# Substitutions in a minibinder against peptide deformylase

Target, bacterial peptide deformylase: MAILPIKKYPDLVLRERAKEVNKIKKRTISLINNMIETMLAKKGIGLAANQVGVLQRIIIVDVASLNGDREKAHERDLIVLINPEILFQEGETMAEEGCLSFPKIMGKIKRAWKIRVKGLNINGEEVEIEATNWPARVFSHEIDHLNGVLFIDRMDKETKEAIKDQLGMLKKKNQRDEV

Starting minibinder: MSILAALSRLFRRGALFVLLEDRGREVVWFLDEENNDVIRVYMRDLDEEERREIMEIVERLRRRRRPERPPNFWF

Folding the sequences together gives this model.
């Protein structure tokens, strides 16, 4: 298993639409395991394959780590979805989100408070997830990544203006490091 | 502590839930934000009466809305 580099804003891969996984290969499982290790090492509770530079429709969500306490985390509390599709969503709730691809940047985002998602597990079997509250928020955030949608796109104008300088500094830093 | 006794406590506090439906391998996570605790229910380990009781709790939680707690984790 390996820790993969997290792609940081404004890397263009974050704006790409991930492609459906048509066959779950050994390489698919290896990617998922590396994404899990990467997410846990970076203290994330969600990760999309786009964020590690792989344009496959794969997300992982840790449903048990309420305060980032990784000592209580188990692989059984990680939900892996391949080709996730939102079946429906309901309600609205406003809360802060952060993202591993936007270090040190936080902002309030409106999401559905309830979501139902279908997808494939690692065995290629169809599963459905129902979640509310912050778990629903994480699923919505990760599925957005697969469509090239970033949480900054969902900020209102006031929030976007408040983080404008942080976004500018992040962009300058990551473009300089590209060399 | 039995799973049902723990869940009675969580229901009174309005726990959150995540439900995974997976062809007879259903799992419910009940998330107790106040105590930073998680109860994992593997539905296949329950008899029919117990499964009905768990789903009744889920149904009641579906109708209960709670504000999200500030601070957030990295997504």
């Amino acid at each position: 298993m390996a820790i993969l580099p997290i792609k940081k804003y404004p890397d263009l891969v974050l704006r790409e639409r991930a492609k459906e996984v048509n066959k779950i290969k050994k390489r698919t499982i290896s990617l998922i395991n590396n994404m899990i290790e990467t997410m846990l090492a970076k203290k994330g509770i969600g990760l999309a394959a786009n964020q590690v530079g792989v344009l496959q429709r794969i997300i992982i969500v840790d449903v048990a780590s309420l305060n980032g306490d990784r000592e209580k985390a188990h692989e059984r509390d990680l939900i892996v979805l391949i080709n996730p599709e939102i079946l429906f969503q309901e309600g609205e709730t406003m809360a802060e989100e952060g993202c591993l691809s936007f270090p040190k940047i936080m902002g309030k985002i409106k999401r559905a408070w309830k979501i139902r998602v279908k997808g494939l597990n690692i065995n290629g079997e169809e599963v459905e997830i129902e979640a509310t509250n912050w778990p629903a928020r994480v699923f919505s955030h990760e599925i957005d990544h697969l469509n090239g949608v970033l949480f900054i796109d969902r900020m209102d104008k006031e929030t976007k203006e408040a983080i404008k300088d942080q976004l500018g500094m992040l962009k300058k830093k990551n473009q300089r490091d590209e060399v | 502590m039995s799973i049902l006794a723990a869940l009675s406590r969580l229901f009174r506090r309005g726990a959150l839930f995540v439900l995974l439906e997976d062809r007879g391998r259903e799992v419910v996570w009940f998330l107790d934000e106040e105590n930073n605790d998680v109860i994992r229910v593997y539905m296949r380990d329950l008899d029919e009466e117990e499964r009905r009781e768990i789903m009744e709790i889920v149904e009641r939680l579906r109708r209960r809305r709670r504000p999200e707690r500030p601070p957030n984790f990295w997504f």

All structures and outcomes here are computed predictions, and none has been checked by experiment.

## The C-terminal tail and the loops

The first step combined R66V and W74F in the binder and was predicted to destabilize the complex greatly. In the tail, W74 had rested against the target's G98, C99, L100 and M106, whereas phenylalanine reached only L100. Both positions kept their backbone hydrogen bonds. Lost packing may have mattered, but R66V could share the blame, and the starting design remained the running best.

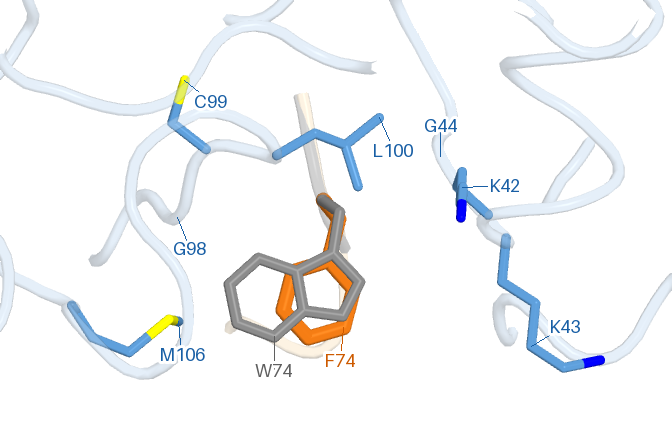
W74F near target G98, C99, L100 and M106, with the old side chain gray, the new one orange and target residues blue. Each close-up shows one of several predicted models, with close polar atoms joined by dashes; a bond that most other predictions lack is treated as absent in the text.

Two loop substitutions, E33K and R66I, ranked far worse. E33 had only grazed the target's L66 and W134, and R66 had bonded to target N133 through its backbone. The variant could not be placed reliably on the target, and these modest contacts do not explain why.

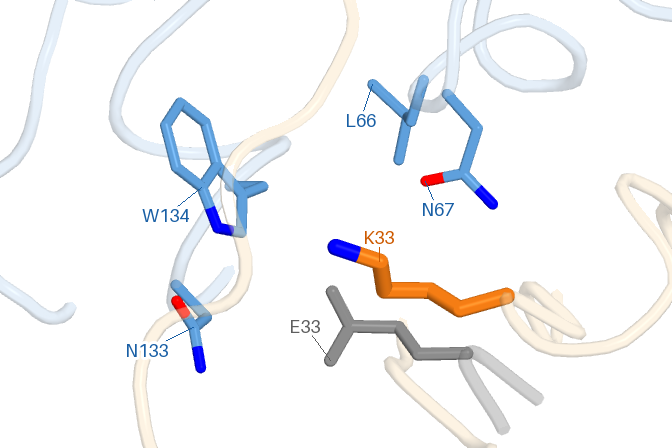
E33K beside target L66, N67, N133 and W134.

R40Y with F75N was predicted to be very harmful and left the binding position uncertain. R40, on the third strand, had formed a salt bridge with target D77. The terminal F75 had nestled among the target's I45, E97, R137, V138 and H141. Losing either the charge pair or the large nonpolar ring could account for the result.

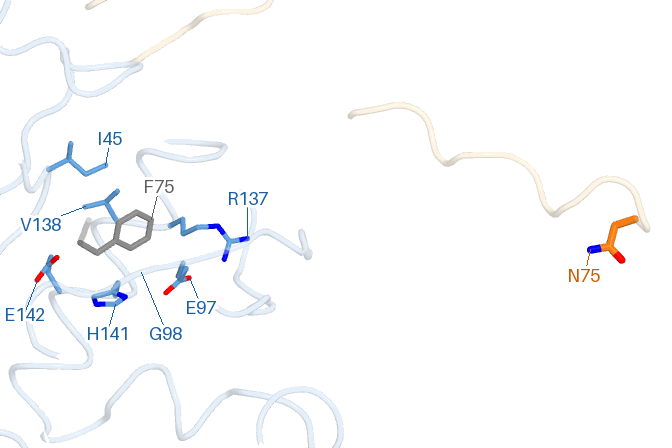
F75N, laid onto the earlier design's pose, among target I45, E97, R137, V138 and H141.

E21R and W74P together ranked about level with the running best and were not kept. On the first strand, arginine gave up a salt bridge with target R116 but escaped the like charge of target E128. Proline kept the backbone bond to target I45 and touched the target's K43, G44, C99 and L100. Tryptophan may therefore be replaceable, although a gain at one position could have hidden a loss at the other.

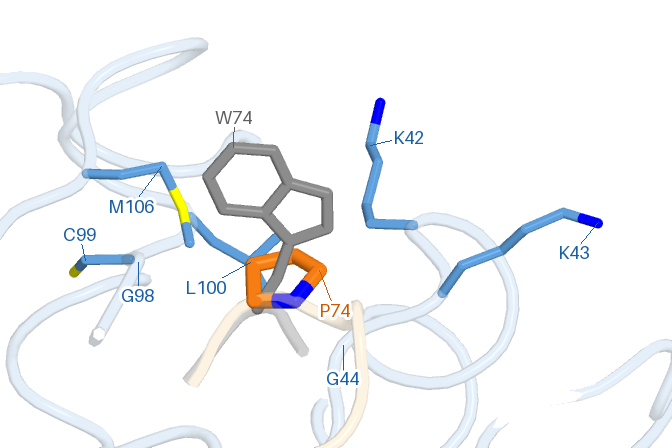
W74P near target K43, G44, C99 and L100.

## The strands and the tail

With L20R and D22I, both on the first strand, the binder was predicted to bind more weakly. Isoleucine removed a negative charge near target E125 and lay against E125 and V127. Arginine retained leucine's contacts with the target's V127 and I129, but set a charge against those nonpolar side chains, which is the likelier cost.

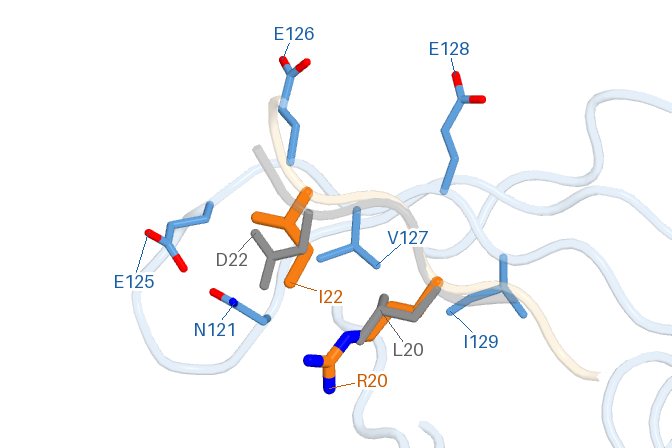
D22I and L20R near target E125, V127 and I129.

The tail pair E68K and F75Y ranked far below the running best. E68 had made a salt bridge with target R137 and hydrogen bonds to target T93 and the backbone of W134. Lysine found no lasting contact, while tyrosine preserved those of F75. This points to the charge reversal, though burying a new hydroxyl might also have hurt.

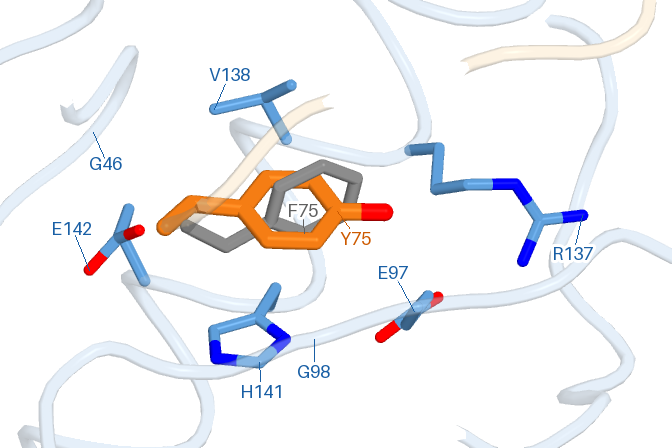
F75Y among target E97, R137, V138 and H141.

Next came V18E and E33K, predicted to destabilize the complex severely. No dependable binding arrangement emerged. V18, on the first strand, had sat against the target's V63, A131 and P135, a nonpolar patch ill suited to a carboxylate. However, E33K had already appeared in another very poor variant, so V18E cannot be blamed alone.

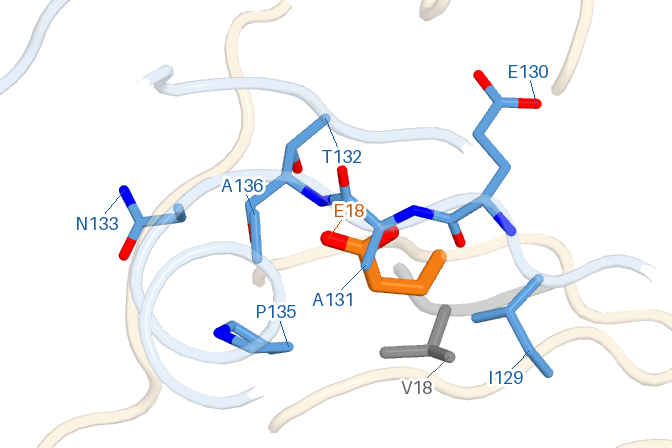
V18E, laid onto the earlier design's pose, near target A131, N133 and P135.

Combining W29K with F75T was predicted to do great harm, again leaving the binder without a clear position. On the second strand, W29 had covered the target's V63, D77 and I79 and hydrogen-bonded to D77. Lysine lacks that broad surface, and threonine is probably too small to fill the space of F75.

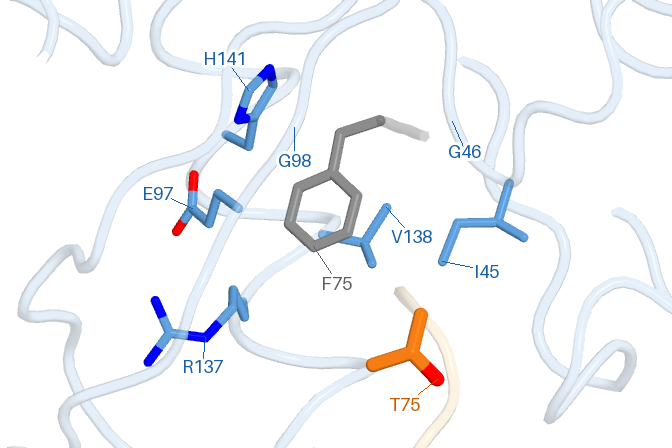
F75T, laid onto the earlier design's pose, among target I45, E97, V138 and H141.

L31Y plus N72R ranked much worse. On the second strand, L31 had touched the target's L66 and W134. Tyrosine instead lay against the target's V63, L66 and P135 and bonded to the V63 backbone. Tail position 72 had no persistent partner before or after. The binder's E68 lost its bond to target W134 and its contact with target A95, so a disturbed tail may have outweighed the new contacts.

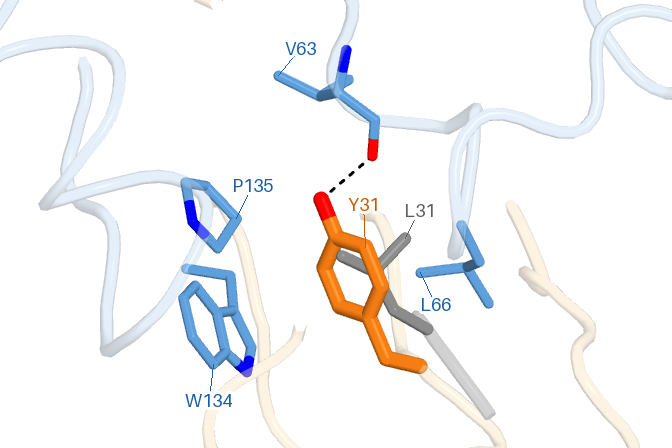
L31Y beside target V63, L66, W134 and P135.

The binder carrying R25H and F73N was predicted to bind far more weakly, and its placement was doubtful. R25, on the second strand, had paired with target E125, a role that mostly neutral histidine fills poorly. Asparagine also removed the tail ring that had leaned on the target's I45, S65, N67 and G68. Either loss could have been decisive.

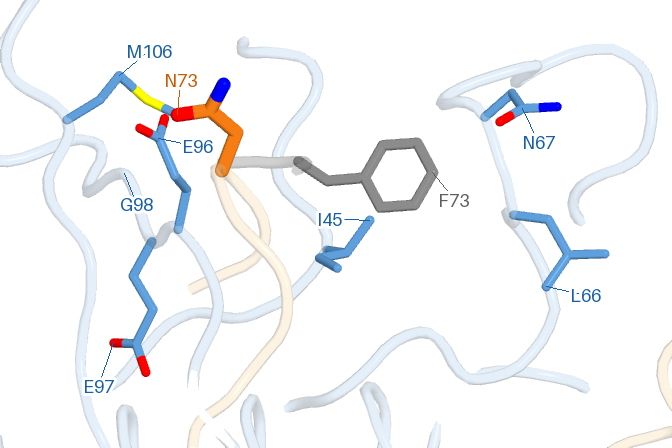
F73N, laid onto the earlier design's pose, near target I45, N67 and M106.

On the first strand, L19E and E21D were predicted to be strongly destabilizing, with no trustworthy arrangement on the target. L19 and E21 had made backbone hydrogen bonds with the target's E130 and E128, respectively, as paired strands do. Adding a carboxylate beside those glutamates plausibly caused repulsion, and the shorter aspartate may not have reached target R116.

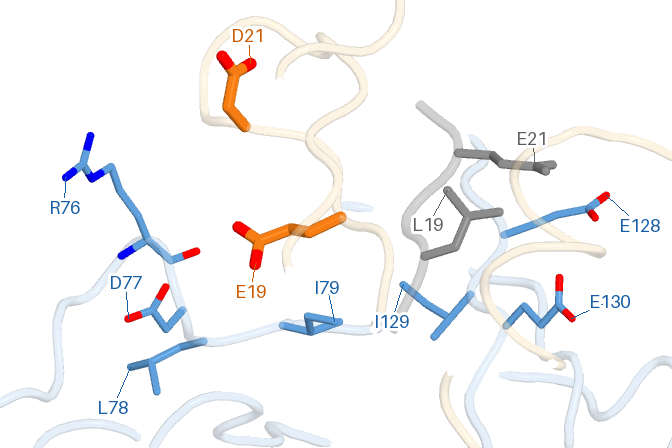
L19E and E21D, laid onto the earlier design's pose, near target E128, I129 and E130.

Even the conservative pair R25K and L31V ranked far worse and could not be positioned with confidence. Lysine kept the charge that had paired with target E125, and valine stayed nonpolar like the leucine beside the target's L66 and W134. Both are shorter than the residues they replaced, so reach may have mattered.

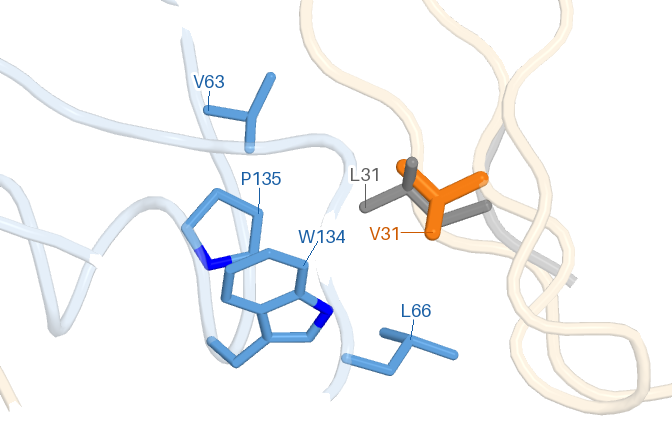
L31V near target V63, L66, W134 and P135.

R65H with F75I was predicted to be highly harmful. Histidine, in the loop leading into the tail, still touched target W113 but lost arginine's bond to the backbone of target E92. Isoleucine met the same neighbors as F75 but lost a backbone bond to target L100. The salt bridge from binder R25 to target E125 also disappeared, and no single loss clearly explains so large a drop.

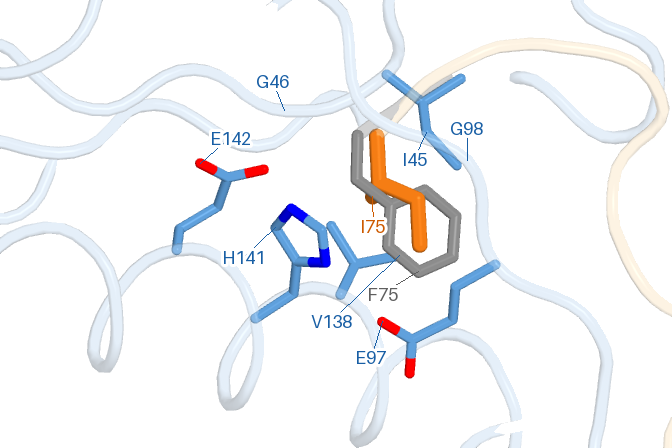
F75I among target I45, E97, V138 and H141.

## The sheet and its connecting loops

E21K and V38I were predicted to stabilize the complex, and this variant became the running best. Lysine kept the backbone bond to target E128 and removed the like-charge pairing, at the price of the salt bridge with target R116. On the third strand, isoleucine touched target A64 as valine had. Charge relief is a plausible explanation, but E21R had offered it too, with no net gain alongside W74P, so V38I may have contributed.

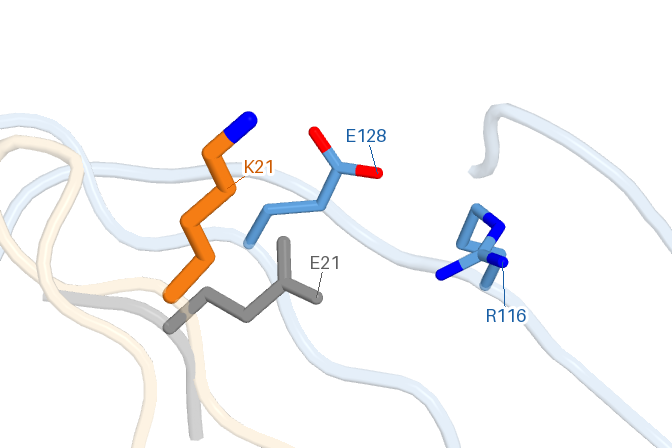
E21K between target R116 and E128.

Added to that design, L31V and E33Y ranked far worse and gave no reliable placement. In the running best, L31 rested on target V63, and E33 only brushed target W134. L31V had now featured in two very poor variants with different partners, suggesting that valine is too short here.

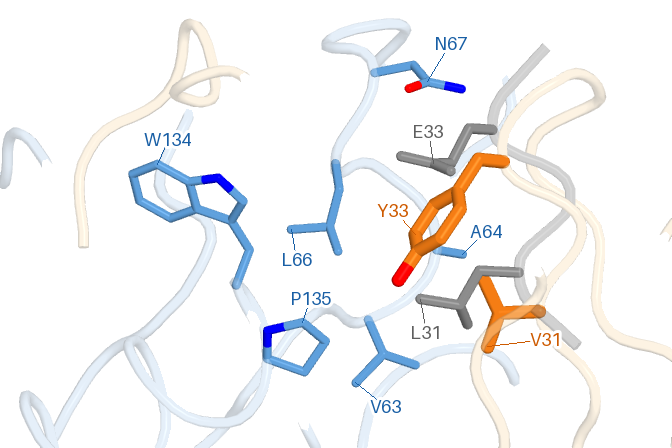
L31V and E33Y near target V63, L66 and W134.

D22V and E48P produced a binder predicted to bind more tightly, and both were carried into the new running best. Valine replaced a carboxylate close to target E125 and settled against E125 and V127. D22I had made the same contacts, which suggests that L20R was the liability in that earlier step. Position 48, in the second helix, had no stable target contact either way, though proline might have helped through the binder's own fold.

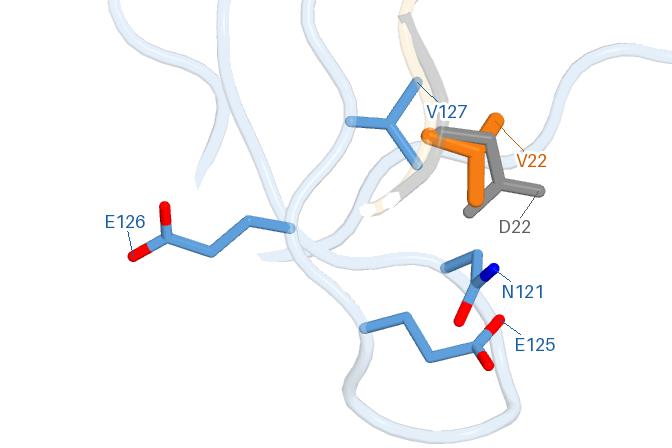
D22V beside target E125 and V127.

The loop substitutions E33Y and N35L were predicted to be harmful and were dropped. Tyrosine exchanged a faint contact with target W134 for packing against target L66, while position 35 stayed without a regular partner. In the tail, N72 lost a bond to the backbone of target K43, and F75 gained one to target L100. These mixed changes leave the cause unclear.

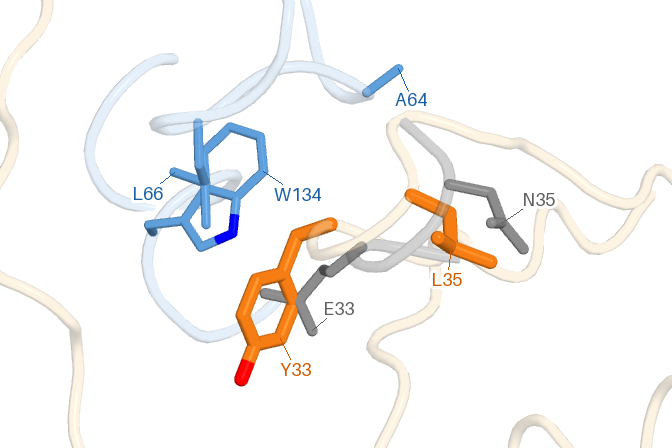
E33Y and N35L near target A64, L66 and W134.

## The interface as a whole

The best design overall carried E21K, D22V, V38I and E48P. It ranked far better than the start, and its interface was predicted with confidence.

Final minibinder: MSILAALSRLFRRGALFVLLKVRGREVVWFLDEENNDIIRVYMRDLDPEERREIMEIVERLRRRRRPERPPNFWF

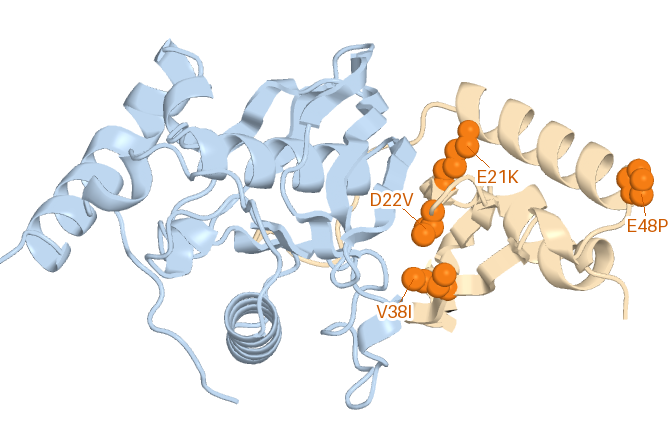
The whole final complex, with the target pale blue, the binder pale orange and side chains that differ from the start as orange spheres.

The predictions favor a first strand that pairs, through the backbones of L19 and K21, with the target's E130 and E128. Because this target edge is acidic, they favor avoiding carboxylates at binder positions 19, 21 and 22. Lysine suited 21, with nonpolar side chains at 20 and 22 against the target's I129 and V127. Across the sheet, the favored arrangement has W29, L31 and I38 covering the target's V63, A64 and I79, and R40 paired with target D77.

In the tail, the predictions favor a negative charge at 68 facing target R137, backbone bonds to the target's I45 and G98, and phenylalanine at 75 against the target's V138 and H141. Position 74 accepted proline in one pairing. Every variant that altered L31, E33, R66 or F75 ranked lower, as did those that put a charge at 18, 20 or 29, or replaced R25 or F73. Since substitutions always came in pairs, these are positions to treat cautiously, with their individual effects still unresolved.